# Side-chain swaps in a nanobody against a bacterial RNA helicase

The target is a bacterial RNA helicase, or possibly one domain of it: MRRTLKISLDFLAGPLRKDEFIDGETRTGIPVIDNDAALQALNDQICELYSSYYEFDSHDQACWSNEEQERADKPLMLELLGRLNARIAELSDGSFAVDDQETPRVEAL

The starting nanobody, numbered sequentially along its chain: EVQLLESGGGEVQPGGSLRLSCAASGFSVSSFYMSWYRQAPGKQREWVSHIDKAGDAAYAESVKGRFTISRDNAKNTLYLQMSSLRAEDTAVYYCARLPKFTSGPLRVWGQGTLVTVKP

In silico complex, binder last:
Amino acid sequence: MRRTLKISLDFLAGPLRKDEFIDGETRTGIPVIDNDAALQALNDQICELYSSYYEFDSHDQACWSNEEQERADKPLMLELLGRLNARIAELSDGSFAVDDQETPRVEAL
Amino acid sequence: EVQLLESGGGEVQPGGSLRLSCAASGFSVSSFYMSWYRQAPGKQREWVSHIDKAGDAAYAESVKGRFTISRDNAKNTLYLQMSSLRAEDTAVYYCARLPKFTSGPLRVWGQGTLVTVKP
């Protein structure tokens, strides 16, 4: 069965993910993905941008999402995800499938 | 102290051009992802253009082909060259430094500069 590269975001996680259910793993386990500097720079940029939408109260006890800023950034996030997917396609040798759950979510904002 | 200071806004006729500047202090513009945003009266702030650390630019579809983002690292300044201006480009334009884990999670904003394109 072919490995799957998952694209999805959560606070301080993603977009490039292993399809795993238990461990905060930051690497996908796919060497051509994990070792490409341009792709990792895009990954970090997208993660930083997305994580910036989480806001905390003065005691770091409550957390909420800045939905207005995320909507304002929709075209930027789509551009970055597009670059991410384009680079993945350049690196792909057919040994893994891509499950992009994030681009449709951002398009629906 | 980290600061962004926009300038270059003003009143212009349709089809005209303006160049906006964003003077940065307290950090290097080349070390961050930098963006321009705008906010028209009664509307939400929207992204306009972005430049990454390597100098690669991106644009919102509504300004693509008319606006050019650039930076001058020696002057630590970000620019937005606007041409073929339209009434719908009227807005306050903001420079932003996007967040970076090593510098904290906060987006940094300038005070804004007003661009008015006469109808």
């Amino acid at each position: 069965m072919r490995r799957t590269l998952k694209i999805s975001l959560d606070f301080l996680a993603g977009p490039l993910r292993k399809d795993e259910f238990i461990d905060g793993e930051t690497r996908t386990g796919i060497p051509v993905i994990d070792n490409d500097a341009a792709l990792q720079a895009l990954n970090d940029q997208i993660c930083e941008l997305y994580s910036s939408y989480y806001e905390f109260d003065s005691h770091d006890q409550a957390c909420w999402s800045n939905e207005e800023q995320e909507r304002a950034d929709k075209p930027l996030m789509l551009e970055l995800l597009g670059r991410l997917n384009a680079r993945i396609a350049e690196l792909s040798d057919g040994s893994f499938a891509v499950d992009d759950q994030e681009t449709p979510r951002v398009e629906a904002l | 102290e980290v600061q962004l200071l926009e300038s270059g806004g003003g009143e212009v006729q349709p089809g005209g051009s303006l160049r906006l500047s964003c003077a940065a202090s307290g950090f290097s513009v080349s070390s961050f992802y930098m963006s321009w945003y705008r906010q028209a009266p009664g509307k939400q702030r929207e992204w306009v253009s972005h430049i990454d650390k390597a100098g690669d630019a991106a644009y919102a579809e509504s300004v693509k082909g008319r606006f050019t983002i650039s930076r001058d690292n020696a002057k630590n300044t970000l620019y937005l060259q606007m041409s073929s201006l339209r009434a719908e480009d009227t807005a306050v334009y903001y420079c932003a430094r996007l967040p970076k884990f090593t510098s904290g999670p906060l987006r940094v904003w300038g005070q804004g500069t007003l661009v008015t394109v006469k109808p």

All structures here are computed rather than measured, as is every verdict on whether a swap strengthens, weakens or preserves binding.

## Y to K at position 33, L to Y at position 98

The binder's Y33, in CDR1, rests against target Q45, while its L98, in CDR3, grazes target L49 and L76. Our model suggests that swapping them for K and Y hinders recognition of the target. No reliable pose emerges to show which swap is responsible. The starting design remains the parent, the best design so far and the basis of the next variant.

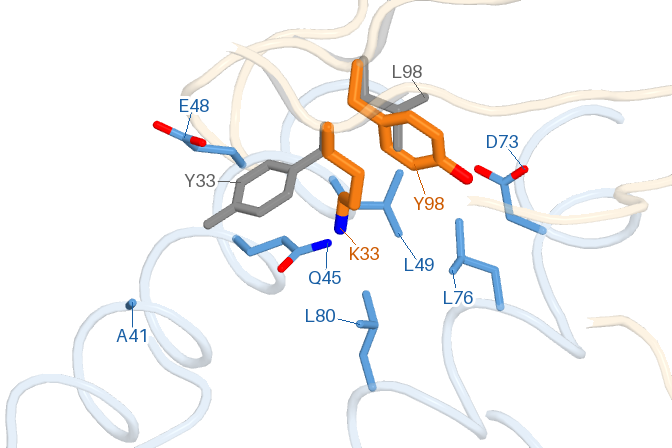
Y to K at position 33 and L to Y at position 98 are overlaid on the parent's pose, with old side chains gray, new ones orange and target residues, including Q45, L49 and L76, blue. Each close-up shows one of several predicted models, with close polar atoms joined by dashes; a bond that most other predictions lack is treated as absent in the text.

## R to N at position 107

In CDR3, R107 hydrogen-bonds to target S52, lies against Q69 and forms a salt bridge with D73. With N in its place, binding is expected to decrease relative to the parent. The variant cannot be placed with confidence, but a short, neutral amide probably cannot span those partners or match the charge of D73.

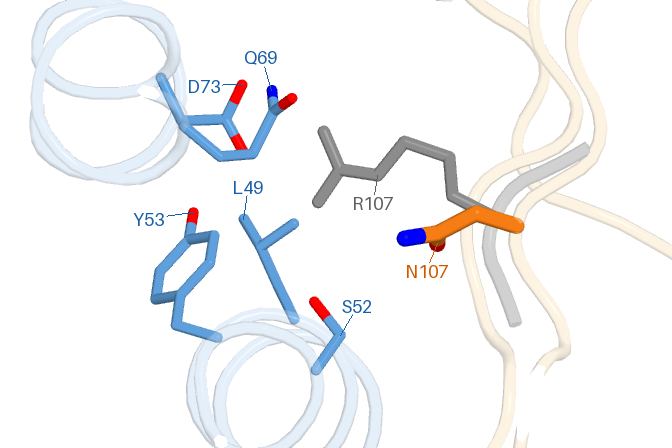
R to N at position 107 is overlaid on the parent's pose near target S52, Q69 and D73.

## P to E at position 105, R to I at position 107

The binder's P105 only brushes target S52, which R107 engages along with Q69 and D73. Relative to the parent, introducing E and I seems to disfavor complex formation in the model. The new contacts are uncertain. Removing a positive charge and adding a negative one may suit this acidic surface poorly.

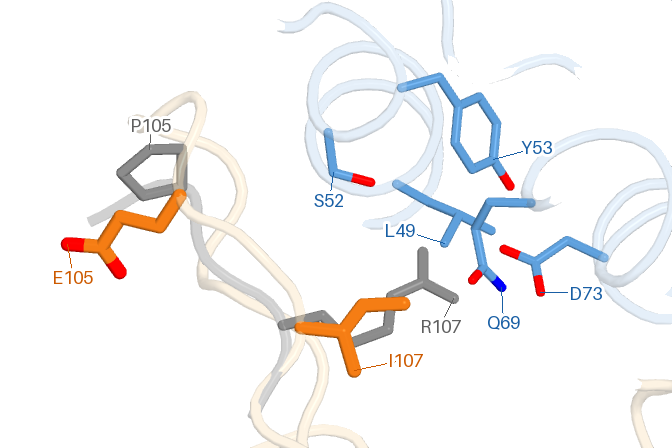
P to E at position 105 and R to I at position 107 are overlaid on the parent's pose near target S52, Q69 and D73.

## L to P at position 98, F to S at position 101

In CDR3, L98 lightly touches target L49 and L76, while F101 nestles against target L12, C47 and E48, with a backbone hydrogen bond to E48. With P and S in their places, predicted affinity falls. No dependable pose results. Proline may distort the loop, serine may give up useful packing, or both.

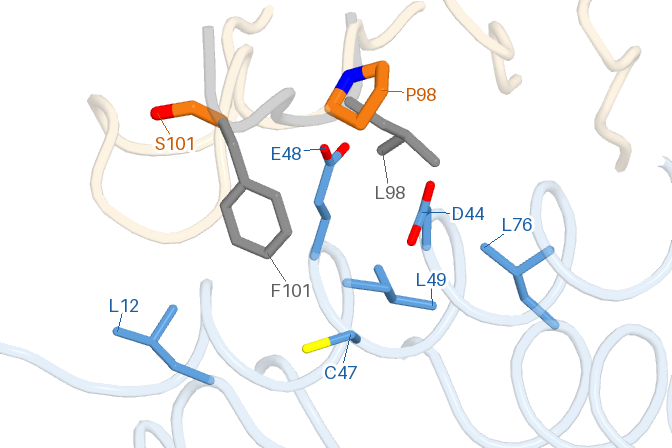
L to P at position 98 and F to S at position 101 appear with target L12, C47, E48, L49 and L76.

## R to H at position 107

Histidine replaces the binder arginine that reaches target S52, Q69 and D73. Our model suggests that this swap hinders recognition. The variant's placement is uncertain. Histidine can form hydrogen bonds, but it is shorter and mostly uncharged at neutral pH, so it is probably a poor partner for D73.

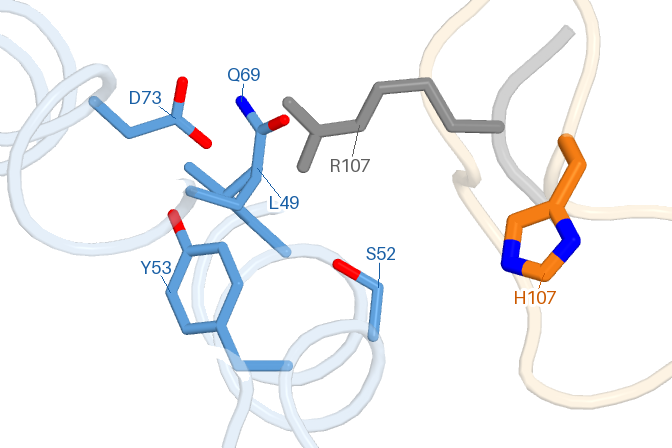
R to H at position 107 is overlaid on the parent's pose beside target S52, Q69 and D73.

## H to Y at position 50, R to G at position 107

In CDR2, H50 hydrogen-bonds to target Q45 and leans on L76, while the binder's R107 pairs with target D73. Once they become Y and G, binding is expected to decrease. The model settles on no clear pose. Losing the arginine side chain could be enough to explain this, so the effect of tyrosine remains unknown.

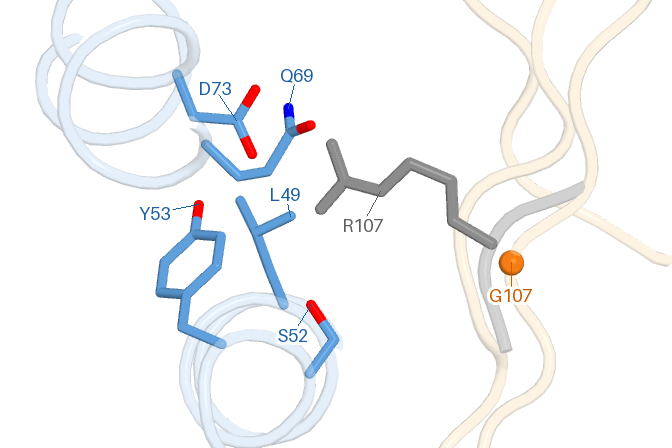
R to G at position 107 is overlaid on the parent's pose near target S52, Q69 and D73.

## S to F at position 35

The small S35 of CDR1 makes only glancing contact with target L76. Relative to the parent, F here is predicted to disfavor complex formation. No trustworthy pose is found. A plausible reason is that the space beside L76 is too tight for an aromatic ring, however well their nonpolar surfaces match.

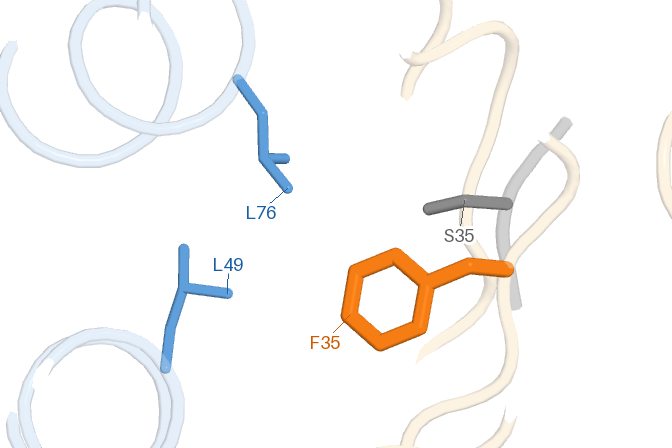
S to F at position 35 appears with target L49 and L76.

## Y to F at position 33, L to W at position 98

The binder's Y33, against target Q45, loses its hydroxyl, and its L98, skimming target L49 and L76, becomes a bulky tryptophan. Predicted affinity drops. The contacts are unresolved, and either the missing hydroxyl or crowding at position 98 could be responsible.

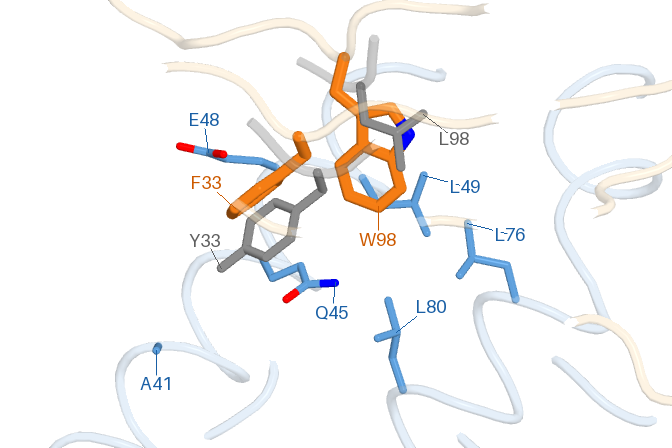
Y to F at position 33 and L to W at position 98 appear with target Q45, L49 and L76.

## R to I at position 107

Isoleucine replaces the binder's R107, the partner of target S52, Q69 and D73, this time with no accompanying swap. Our model suggests that it hinders recognition. No convincing pose emerges, and a hydrocarbon side chain can supply neither the hydrogen bond nor the salt bridge. This swap alone could therefore explain the earlier result with E at position 105.

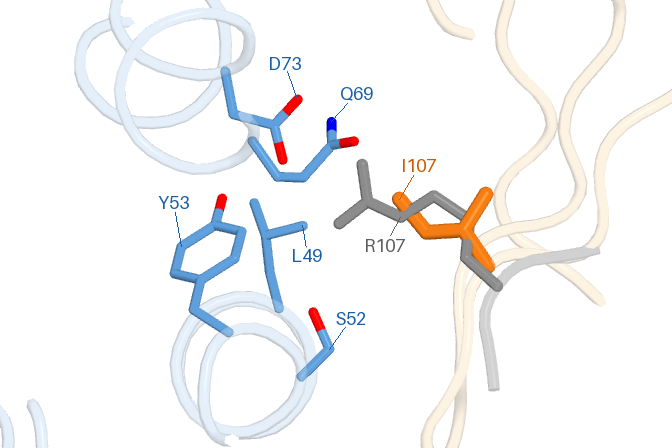
R to I at position 107 is overlaid on the parent's pose beside target S52, Q69 and D73.

## D to I at position 56, T to L at position 102

D56 in CDR2 just reaches target R83, and T102 in CDR3 has no persistent contact. Once they become I and L, binding is expected to increase, and this variant becomes the parent.

The contacts do not explain the gain. I56 still only grazes R83, L102 has no steady partner, and the binder's A58 loses its packing against target E79. Neither swap can be credited alone.

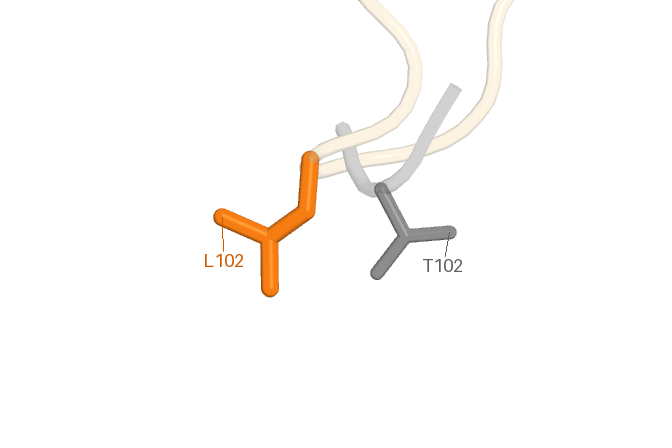
T to L at position 102 is shown with the old binder laid onto the new pose and no target residue close enough to draw.

## A to L at position 58

A58 in CDR2 now only brushes target E79 and R83. Relative to the parent, L here seems to favor complex formation in the model, and the swap is carried forward.

L58 fits against target E79, L80 and R83, although the binder's A57 loses its backbone hydrogen bond to R83. The longer side chain probably fills a patch formed by L80 and the hydrocarbon stems of its charged neighbors on the helix.

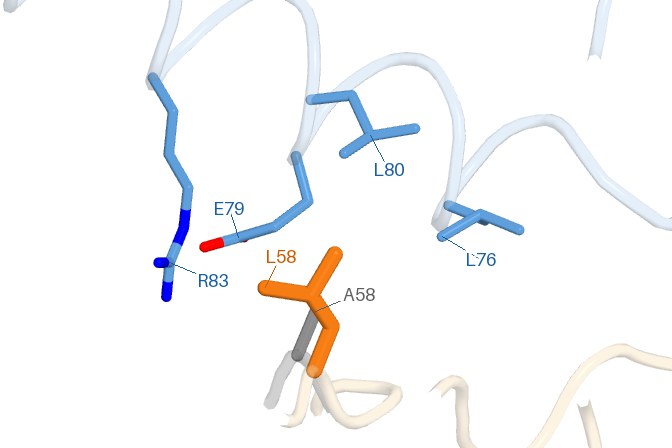
A to L at position 58 appears with target E79, L80 and R83.

## K to R at position 53

K53 in CDR2 makes marginal contact with target E48. With R in its place, predicted affinity is about level, and the parent keeps K. R53 does form a salt bridge with E48, but the cost of stripping water from both charges may cancel the benefit.

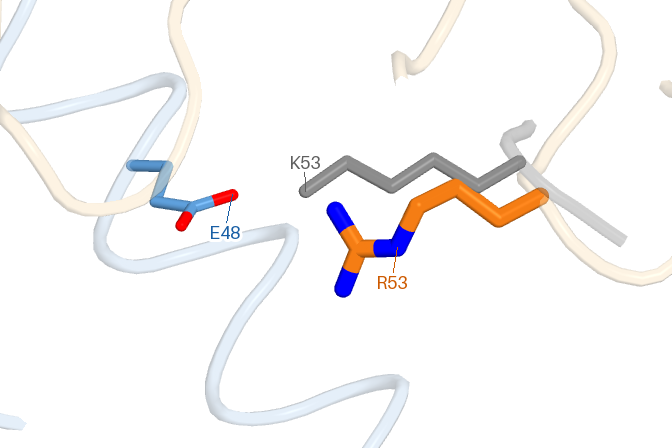
K to R at position 53 appears with target E48.

## F to K at position 101, L to F at position 102

In the parent, F101 lies against target L12 and E48, while L102 has no lasting contact. Our model suggests that swapping them for K and F has little effect on recognition, and neither swap is kept.

K101 lies along target L12, C47 and E48, F102 meets L12, and the binder's Y33 gains a hydrogen bond to target D44. The lysine's hydrocarbon stem and the neighboring ring may together make up for the lost phenylalanine.

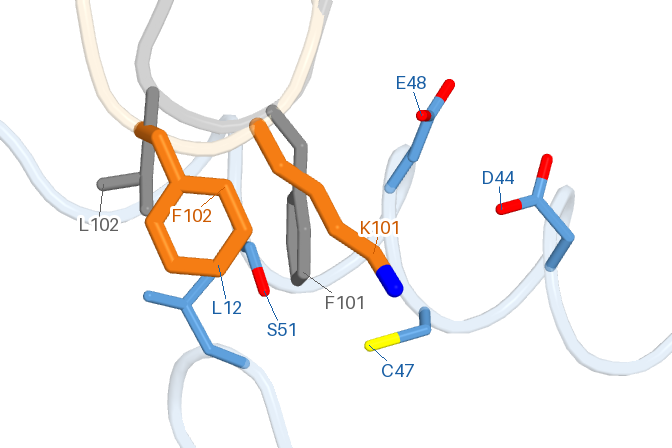
F to K at position 101 and L to F at position 102 appear with target L12, C47 and E48.

## R to T at position 107

The parent's R107 still engages target S52, Q69 and D73. With T there, binding is expected to decrease sharply. T107 makes no sustained contact with the target. Like N, H, I and G, it lacks arginine's reach and dependable positive charge, which is the likely common cause.

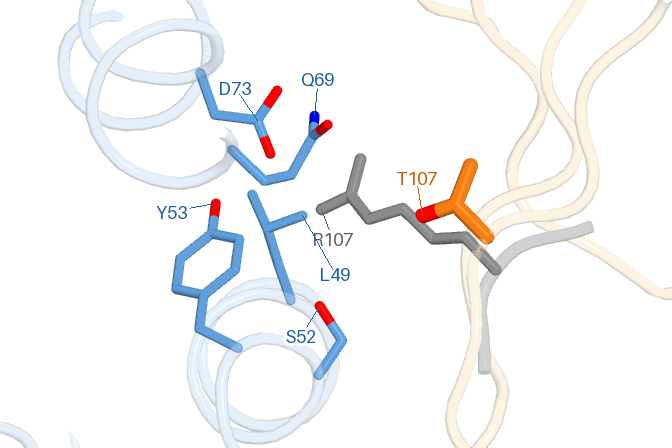
R to T at position 107 appears with target S52, Q69 and D73.

## L to K at position 58

The binder's L58 sits against target E79, L80 and R83. Relative to the parent, K here is predicted to strongly disfavor complex formation, so L stays. The variant has no reliable pose. Although E79 is acidic, a positive charge probably fits badly beside nonpolar L80 and positive R83, a problem that neither alanine nor leucine presents.

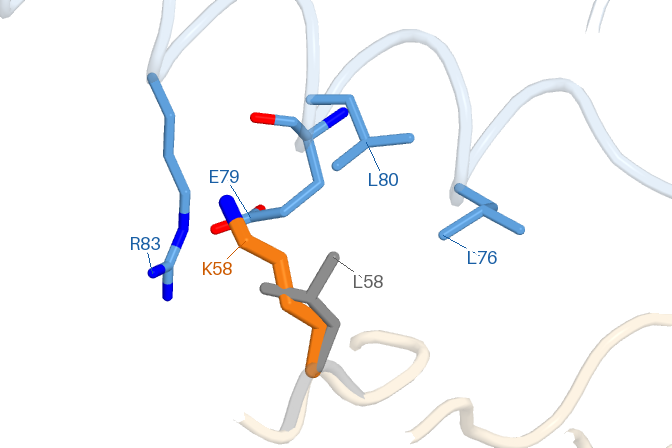
L to K at position 58 is overlaid on the parent's pose near target E79, L80 and R83.

## P to S at position 99

P99 in CDR3 rests on target S52. With S in its place, predicted affinity rises greatly, and the swap is kept.

S99 itself only grazes target E48. Elsewhere, the binder's Y33 gains a hydrogen bond and packing with target D44, its K53 forms a salt bridge with D44, and its F101 stops packing against target L12. The benefit is probably indirect: removing proline's backbone constraint may let CDR3 and the neighboring loops settle more favorably.

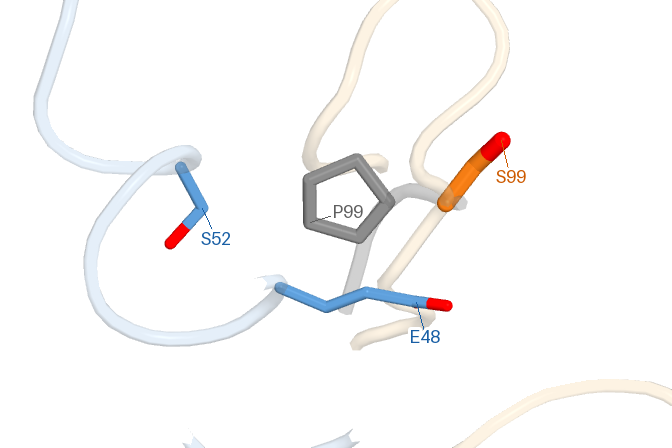
P to S at position 99 appears with target E48 and S52.

## The design with I56, L58, S99 and L102

The best design overall combines D to I at position 56, A to L at position 58, P to S at position 99 and T to L at position 102. It is predicted to bind far better than the start, and its interface is modelled with confidence.

Its sequence is: EVQLLESGGGEVQPGGSLRLSCAASGFSVSSFYMSWYRQAPGKQREWVSHIDKAGIALYAESVKGRFTISRDNAKNTLYLQMSSLRAEDTAVYYCARLSKFLSGPLRVWGQGTLVTVKP

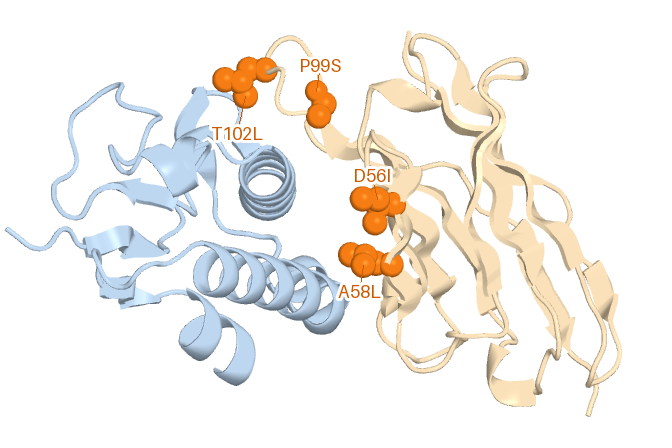
The whole final complex shows the target in pale blue and the binder in pale orange, with side chains that differ from the start as orange spheres.

## What this target wants from a binder

The predictions favor positive charges and hydrogen-bond donors facing the acidic residues of this largely helical site. The clearest case is the binder's R107, which engages target S52, Q69 and D73, since every variant lacking it fares worse. Nearby, framework Y37 hydrogen-bonds to D73, and framework R45 and W109 meet Q69. The binder's Y33, K53 and K100 gather around target D44 and E48, and its H50 hydrogen-bonds to target Q45.

They also favor nonpolar side chains on the nonpolar patches. Leucine at binder position 58, against target E79, L80 and R83, outranks both alanine and lysine. In the final model, the binder's W47 covers target P75 and L76, its L98 meets L49, and its L102 and L106 share F11, with L102 also reaching L12 and F56. No single swap tests these latter contacts. At position 99, serine is much preferred to proline, apparently for the contacts it permits elsewhere.

The predictions argue against replacing R107, putting lysine at position 58 or placing a large ring at position 35. Variants altering Y33, H50 or L98 also fare worse, though always alongside another swap. An added salt bridge, as with R53, does not by itself ensure stronger predicted binding.